# A helical minibinder against Limosilactobacillus GrpE

This site on the nucleotide exchange factor GrpE from Limosilactobacillus poses a problem of mixed chemistry. Its helices display leucine, isoleucine and valine side chains, interspersed with acidic, basic and neutral polar groups. A binder must cover the hydrophobic surface while leaving those groups either a partner or access to water.

Target sequence: MAEEKKAKQAAAQQTTKAAADSTKKPAADDKVALLTKQVAELKDQLAKKDDQYLRAEAEIQNMTNHFKKERSDLLKYEGQDLIKEILPVLDNLKRALSIKVEDDQGKQLHDGIQMVHDHLEKALASHGVSEIAALNKPFDPTVHQAVSTTAATGDQKPDTVVQVYQAGYQLKDRVLRPAMVVVAQ

Starting 89-residue minibinder: SERRRELERIYELFFEDALYLGRLADRAGPEMREILIEAIAELFMFLYDLGELIGIDAERAFEDADLPPSAQEAYEEFRRRLRRRRAAR

This is the structural model for those sequences.
């Protein structure tokens, strides 16, 4: 008895709600349509602002990459001139090391000179400067300059560097000065 | 900046190397000594140009230092070269 009466009241309420929904739906649809349009407009504005933000980020990234590249090129240029000034010092230290010494004092002088030469070369290497490979390598006119030729002897192949007259150096991929070499014929 | 501090470390290291080469040259025979004096003079020119880049008065530093005799001779050669460089401008 109580359950059947409760079911009837629920059915009547459901019917009344359905009728009210039918009669009020045009006015409620007008407010829903307005709010739906406002939501769509706000979503469109958000999408446009997101697009503007992404474009601005890309522009900032492009400008940042450009400034980094420009600064890097400037440092490379300034350092090159200064690096070229130390190369004669290395040449003279190598010349001093070529002087024959036979006693303990002379050997100590050579060790000291060698230590300074190695200090200078290490400082240059930390800045991307390296000696051009030459001795016992094929002659390469992009990094070597032949100052004379000699007859190949023993196992030497033609067009091989057999003596380095003056060391060559490069800064990364740029030749600062070529190696001055003697080439076998 | 980091670059400036690195250049200052190089300046200090090479300055000490110039003094050390002077002491070695003082003990060397004539041929080796002459070659080392040339190397020291060239190193003084490098230190002068590096000093201009990083704001160090290298000429004053050379004059204030207690230069070994061979380094003092190299300093006088450096001064002659610097005067010639300035006159060529």
């Amino acid at each position: 008895m109580a359950e059947e009466k409760k079911a009837k009241q629920a059915a009547a309420q459901q019917t009344t709600k359905a009728a009210a929904d039918s009669t009020k739906k045009p006015a409620a649809d007008d407010k829903v349509a307005l709010l739906t349009k406002q939501v769509a407009e706000l979503k469109d504005q958000l999408a446009k602002k997101d697009d503007q933000y992404l474009r601005a980020e890309a522009e900032i990234q492009n400008m940042t990459n450009h400034f980094k590249k420009e600064r890097s090129d400037l440092l490379k240029y300034e350092g090159q001139d200064l690096i070229k000034e130390i190369l004669p010092v290395l040449d003279n230290l190598k010349r001093a090391l070529s002087i024959k010494v036979e006693d303990d004092q002379g050997k100590q002088l050579h060790d000291g000179i060698q230590m300074v030469h190695d200090h200078l070369e290490k400082a240059l290497a930390s800045h991307g400067v390296s000696e051009i490979a030459a001795l016992n390598k094929p002659f390469d006119p992009t990094v070597h300059q032949a100052v004379s030729t000699t007859a190949a002897t023993g196992d030497q192949k033609p067009d091989t560097v057999v003596q380095v007259y003056q060391a060559g150096y490069q800064l990364k991929d740029r030749v600062l000065r070529p190696a001055m070499v003697v080439v076998a014929q | 900046s980091e670059r400036r501090r690195e250049l200052e470390r190089i300046y200090e290291l090479f300055f000490e190397d110039a003094l050390y080469l002077g002491r070695l040259a003082d003990r060397a025979g004539p041929e080796m000594r002459e070659i080392l004096i040339e190397a020291i003079a060239e190193l003084f020119m490098f230190l002068y140009d590096l000093g201009e880049l990083i704001g160090i008065d290298a000429e004053r530093a050379f004059e204030d230092a207690d230069l070994p005799p061979s380094a003092q001779e190299a300093y006088e050669e450096f001064r002659r070269r610097l005067r010639r460089r300035r006159a060529a401008r």

Every structure and binding outcome described here is computed rather than measured. Each round alters the baseline, meaning the best design so far, and changes carry forward only where stated.

## Helix 2 and its far end

Round 1 makes E52Q at binder Glu52, which has no persistent contact with GrpE. The variant is predicted to perform better than the starting design and becomes the baseline. Gln52 has no persistent partner either, so contacts do not explain the gain.

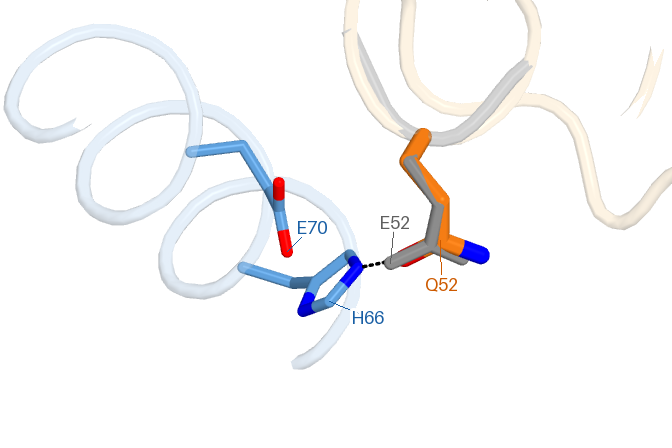
E52Q with target His66 and Glu70, the earlier binder overlaid on the new pose (old side chain gray, new one orange, target residues blue). Throughout, dashed lines are the polar contacts of just the one model drawn; the text follows the consensus of the predictions, so the two can differ.

Round 2 tests L50A, shortening a binder leucine that rests against target Leu82. With this change, predicted binding falls sharply. Ala50 still meets Leu82, but the pose shifts and binder Glu6 loses target His127. The larger side chain probably helps set the binder's position.

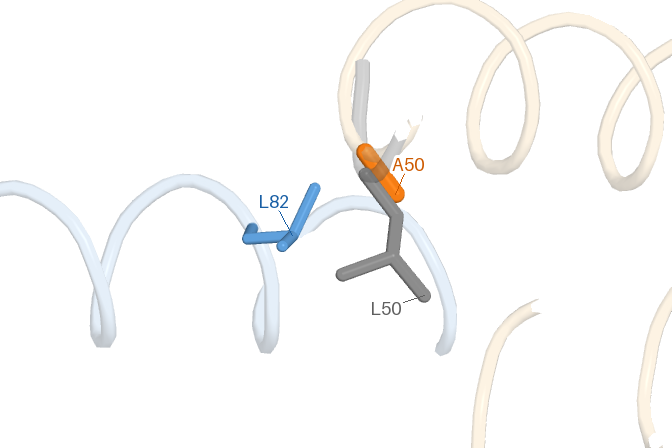
L50A beside target Leu82.

## The middle of helix 2

Round 3 introduces A39L where the binder's alanine grazes target Val89, Asn92 and Leu93. The mutant is expected to bind far less avidly than the baseline. It cannot be placed reliably on the target, so its contacts are unknown. A plausible reading is that the helices approach too closely here to admit leucine.

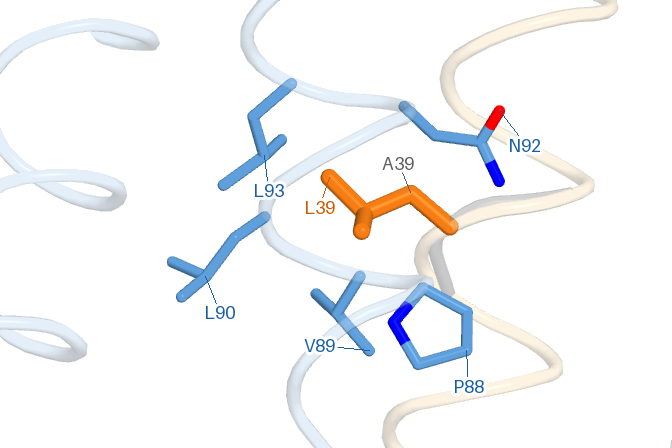
A39L overlaid on the earlier design's pose, with target Pro88, Val89, Leu90, Asn92 and Leu93.

Round 4 combines E38M/L43N. Binder Glu38 lightly touches target Asn92, while binder Leu43 skims target Ile86 and Val89. The variant is predicted to perform far worse than the baseline. Met38 and Asn43 make only glancing contacts, with Asn92 and Val89 respectively, and binder Phe14 and Leu36 lose target Ala123 and Ala96. A polar amide may be costly beside this hydrophobic surface, but neither change is tested alone.

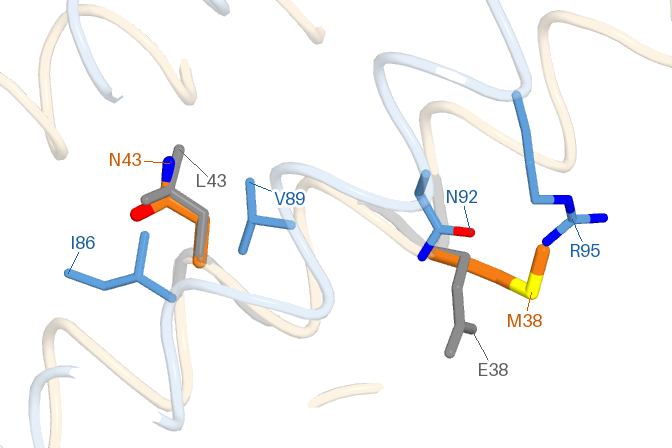
E38M/L43N with target Ile86, Val89, Asn92 and Arg95.

Round 5 applies I35S to a binder isoleucine seated against target Asn92, Arg95 and Ala96. Modelled binding drops steeply. The binder shifts, leaving Ser35 loosely near target His119 and Ala123. Binder Arg27 and Met32 lose target Leu109, and binder Glu31 loses target Ile99. Isoleucine appears to provide an anchor that small, polar serine cannot.

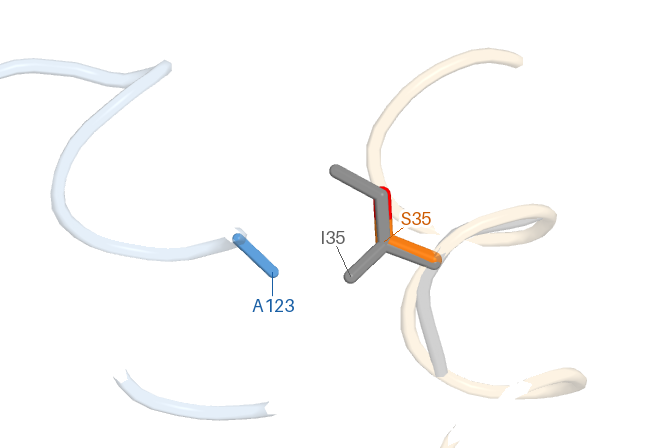
I35S with target Ala123, the earlier binder overlaid on the new pose.

Round 6 makes L36I, where the binder's leucine contacts target Ala96 and Ile113. The mutant is expected to bind less avidly than the baseline. Ile36 keeps Ile113 but loses Ala96. Because the two side chains are isomers, shape is the likely cause: isoleucine branches closer to the backbone and fills the space differently.

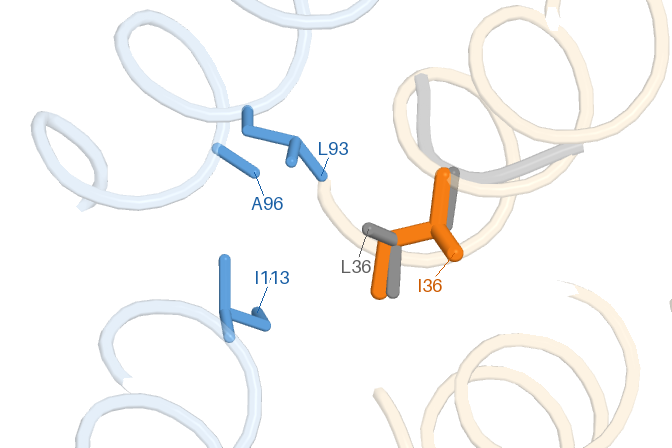
L36I among target Leu93, Ala96 and Ile113.

Round 7 tests E42Q/E73R. Binder Glu42 lies against target Pro88 and hydrogen-bonds to Asn92, whereas Glu73, on binder helix 4, has no stable target contact. The variant is predicted to outperform the baseline, and both changes are kept. Gln42 preserves the same interactions and Arg73 gains none. Both changes make the binder less negative, which might suit a site containing Glu78 and Glu85, but neither can be credited separately.

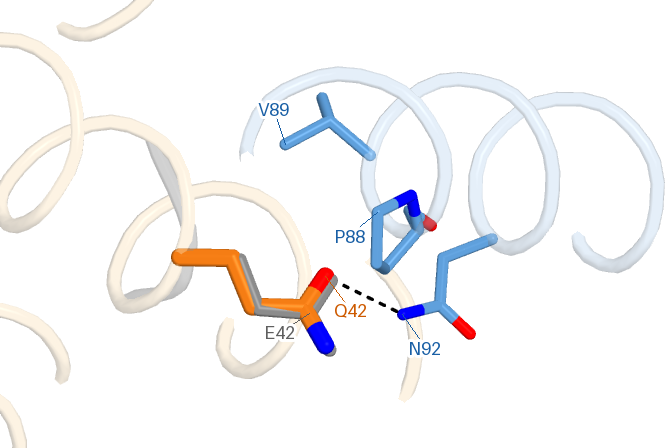
E42Q with target Pro88, Val89 and Asn92.

## The target's Ile99 loop

Round 8 introduces E31A at a binder glutamate that leans on target Ile99. Predicted binding goes down. Ala31 scarcely reaches Ile99, suggesting that the methylene groups of glutamate supply useful packing despite its charged tip.

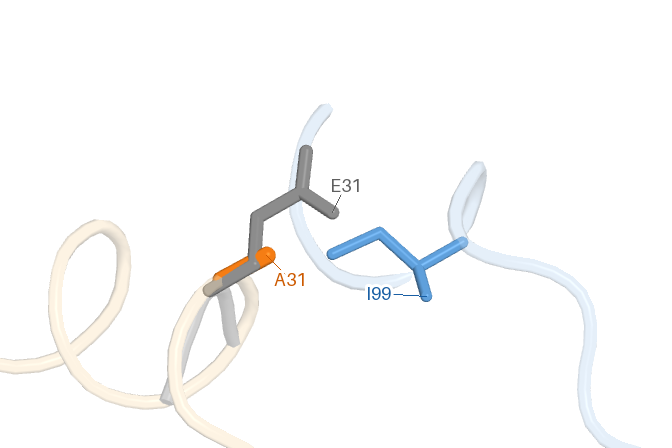
E31A beside target Ile99.

Round 9 makes I35Y, replacing the binder isoleucine that contacts target Asn92, Arg95 and Ala96. The mutant is expected to bind less tightly than the baseline. Tyr35 keeps Arg95 and Ala96 but trades Asn92 for Ile99. Elsewhere, binder Glu38 settles against Asn92, and binder Glu6 and Gln42 gain hydrogen bonds to target His127 and the Val89 backbone, respectively. The ring may fit less well than compact isoleucine, at a cost these additions do not repay.

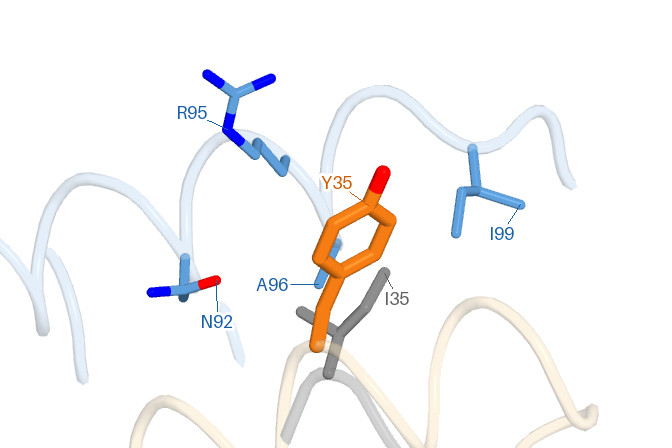
I35Y with target Asn92, Arg95, Ala96 and Ile99.

## The target's acidic edge and His119

Round 10 combines D49M/L50R. Binder Asp49 sits against the like-charged target Glu85, and in this baseline binder Leu50 only brushes target Leu82. The variant is predicted to perform worse than the baseline. Arg50 contacts Leu82 and forms a salt bridge with target Glu78, but Met49 merely grazes Leu82 and Glu85, and binder Ile10 loses target His127. Lost packing may outweigh the better charge pairing, although the two changes cannot be separated.

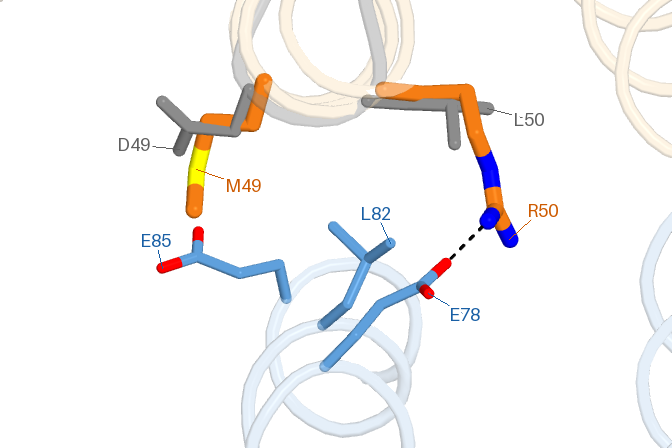
D49M/L50R with target Glu78, Leu82 and Glu85.

Round 11 makes L13E on binder helix 1, where the leucine has no lasting target contact. Computed binding goes up, and the change joins the baseline. Glu13 lies against target His119 and hydrogen-bonds to it. The carboxylate probably helps by giving the imidazole a polar partner, which leucine cannot do.

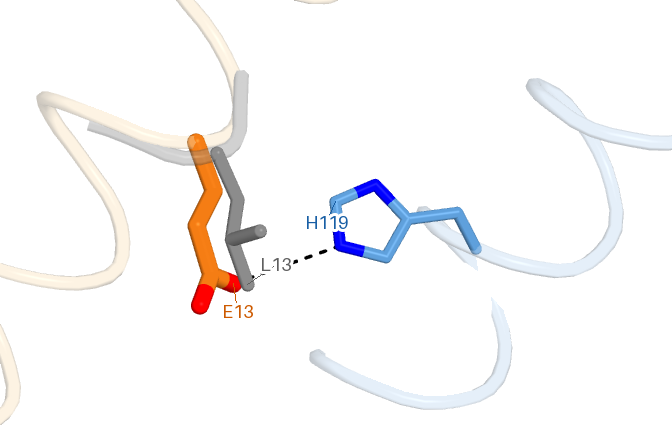
L13E beside target His119.

Round 12 tests E13L/D49I, replacing the binder glutamate bonded to target His119 and the binder aspartate next to target Glu85. The mutant is expected to bind much less avidly than the baseline. Leu13 touches His119 without a hydrogen bond, and Ile49 contacts target Leu82 and Glu85. Round 11 suggests that the reversion accounts for some of the loss, while the share due to Ile49 is unknown.

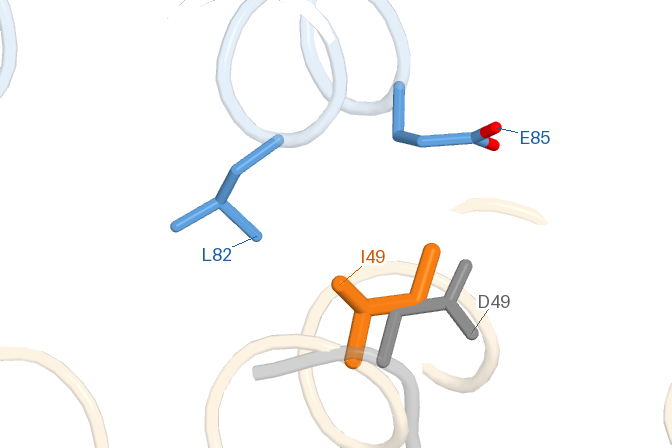
D49I with target Leu82 and Glu85.

## The start of helix 2 and the hydrophobic centre

Round 13 introduces E31Q/I35F. Binder Glu31 contacts target Ile99, and binder Ile35 contacts target Asn92, Arg95 and Ala96. The variant is predicted to fall short of the baseline. Gln31 retains Ile99, while Phe35, like tyrosine, exchanges Asn92 for Ile99. Binder Glu38 and Ala39 gain packing with target Asn92 and Leu93, but binder Gln42 loses its hydrogen bond to Asn92. This is consistent with a poor fit for rings at position 35, though Gln31 may contribute.

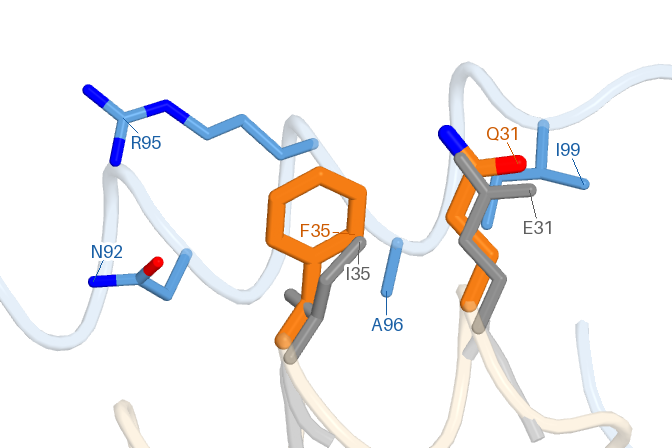
E31Q/I35F with target Asn92, Arg95, Ala96 and Ile99.

Round 14 makes M32A/L50A. Binder Met32 spans target Ile99, Leu109 and Ile113, and binder Leu50 meets target Leu82. Predicted binding declines greatly. Ala32 keeps only a faint contact with Ile99, while Ala50 still reaches Leu82. Binder Leu7 and Ala28 pick up Leu82 and Leu109, but binder Arg27 loses Leu109 and the bond from Glu13 to target His119 disappears. Removing methionine probably leaves a hydrophobic gap, yet L50A alone is already very costly in round 2.

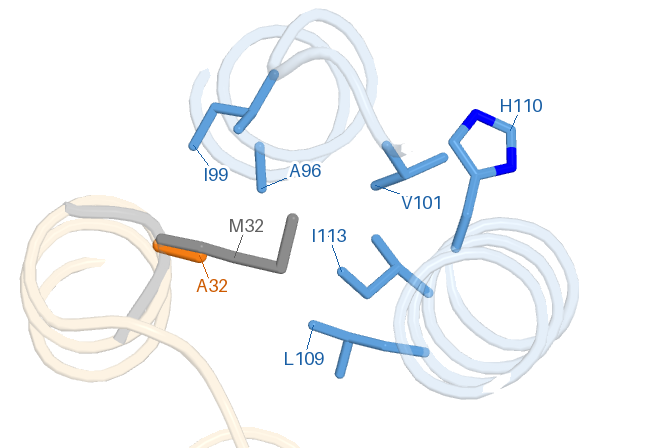
M32A with nearby target residues, including Ile99, Leu109 and Ile113.

Round 15 applies E31V to the binder glutamate resting on target Ile99. The mutant is expected to bind far more weakly than the baseline. Val31 still contacts Ile99, so the contacts offer no explanation. Valine's low helix propensity or the loss of the charge could be responsible.

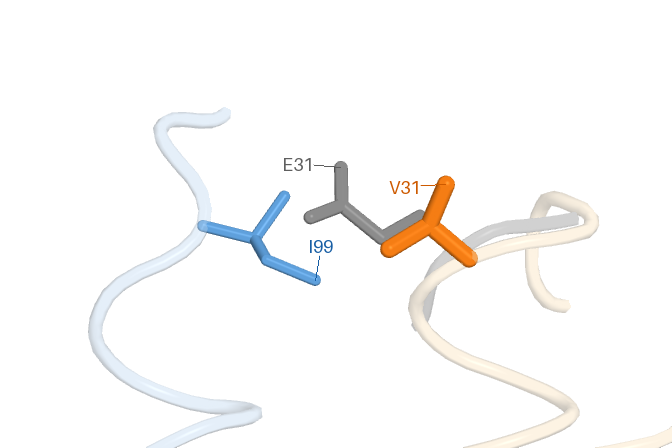
E31V beside target Ile99.

Round 16 combines L21T/A39V. Binder Leu21 bridges target Leu93 and Val116, and binder Ala39 lightly touches target Val89, Asn92 and Leu93. The variant is predicted to perform far worse than the baseline. Thr21 retains only a marginal contact with Val116, while Val39 presses against Asn92 and Leu93. Binder Leu43 gains target Val89, but binder Leu36 loses target Ala96 and Glu13 loses its bond to target His119. Lost hydrophobic cover at position 21 and crowding at 39 are both plausible, the latter echoing round 3.

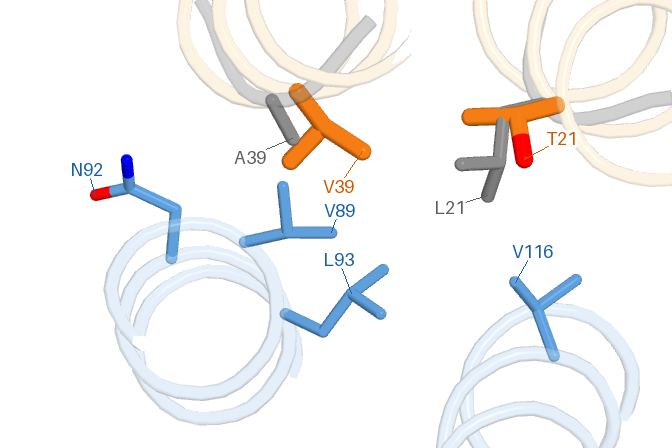
L21T/A39V with target Val89, Asn92, Leu93 and Val116.

## The whole interface

The best design carries L13E/E42Q/E52Q/E73R. It is predicted to bind far better than the starting design, and its interface is modelled with confidence.

Final sequence: SERRRELERIYEEFFEDALYLGRLADRAGPEMREILIEAIAQLFMFLYDLGQLIGIDAERAFEDADLPPSAQRAYEEFRRRLRRRRAAR

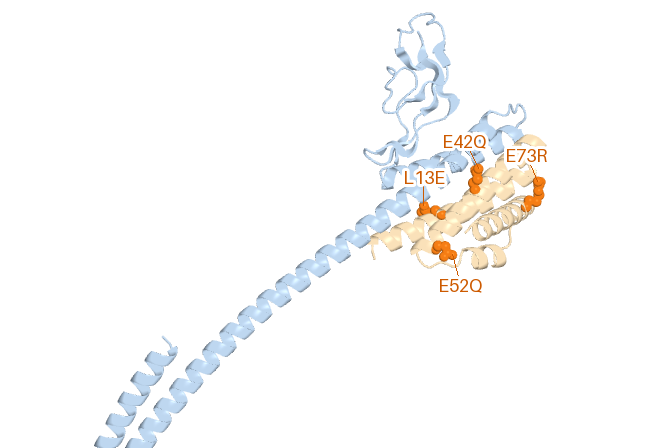
The final complex, with GrpE pale blue, the binder pale orange and the side chains of L13E/E42Q/E52Q/E73R as orange spheres.

The predictions favor a closely fitted hydrophobic face built from two binder helices. On helix 1, Phe14, Tyr20, Leu21 and Leu24 cover a target surface that includes Leu93, Ile113, Val116 and Leu120, although none is changed in isolation. On helix 2, Met32, Ile35 and Leu36 cover the region around target Ala96 and Ile113, while Phe46 and Leu50 meet target Leu82. Single changes support glutamate at binder position 31, isoleucine at 35, leucine at 36 and 50, and a small residue at 39.

Around this face, the predictions favor hydrogen-bonding partners: binder Glu13 alongside Asp17 for target His119, and binder Gln42 for target Asn92. Replacing glutamates outside the contact surface may also help, for reasons the contacts do not reveal. The changes to avoid are serine or an aromatic ring at 35, bulk at 39, alanine at 31 or 50, and β-branching at 31 or 36. Paired changes argue more tentatively against polar residues at 21 and 43, a shortened side chain at 32, and hydrophobic replacements for Asp49, even though that aspartate lies beside a like charge.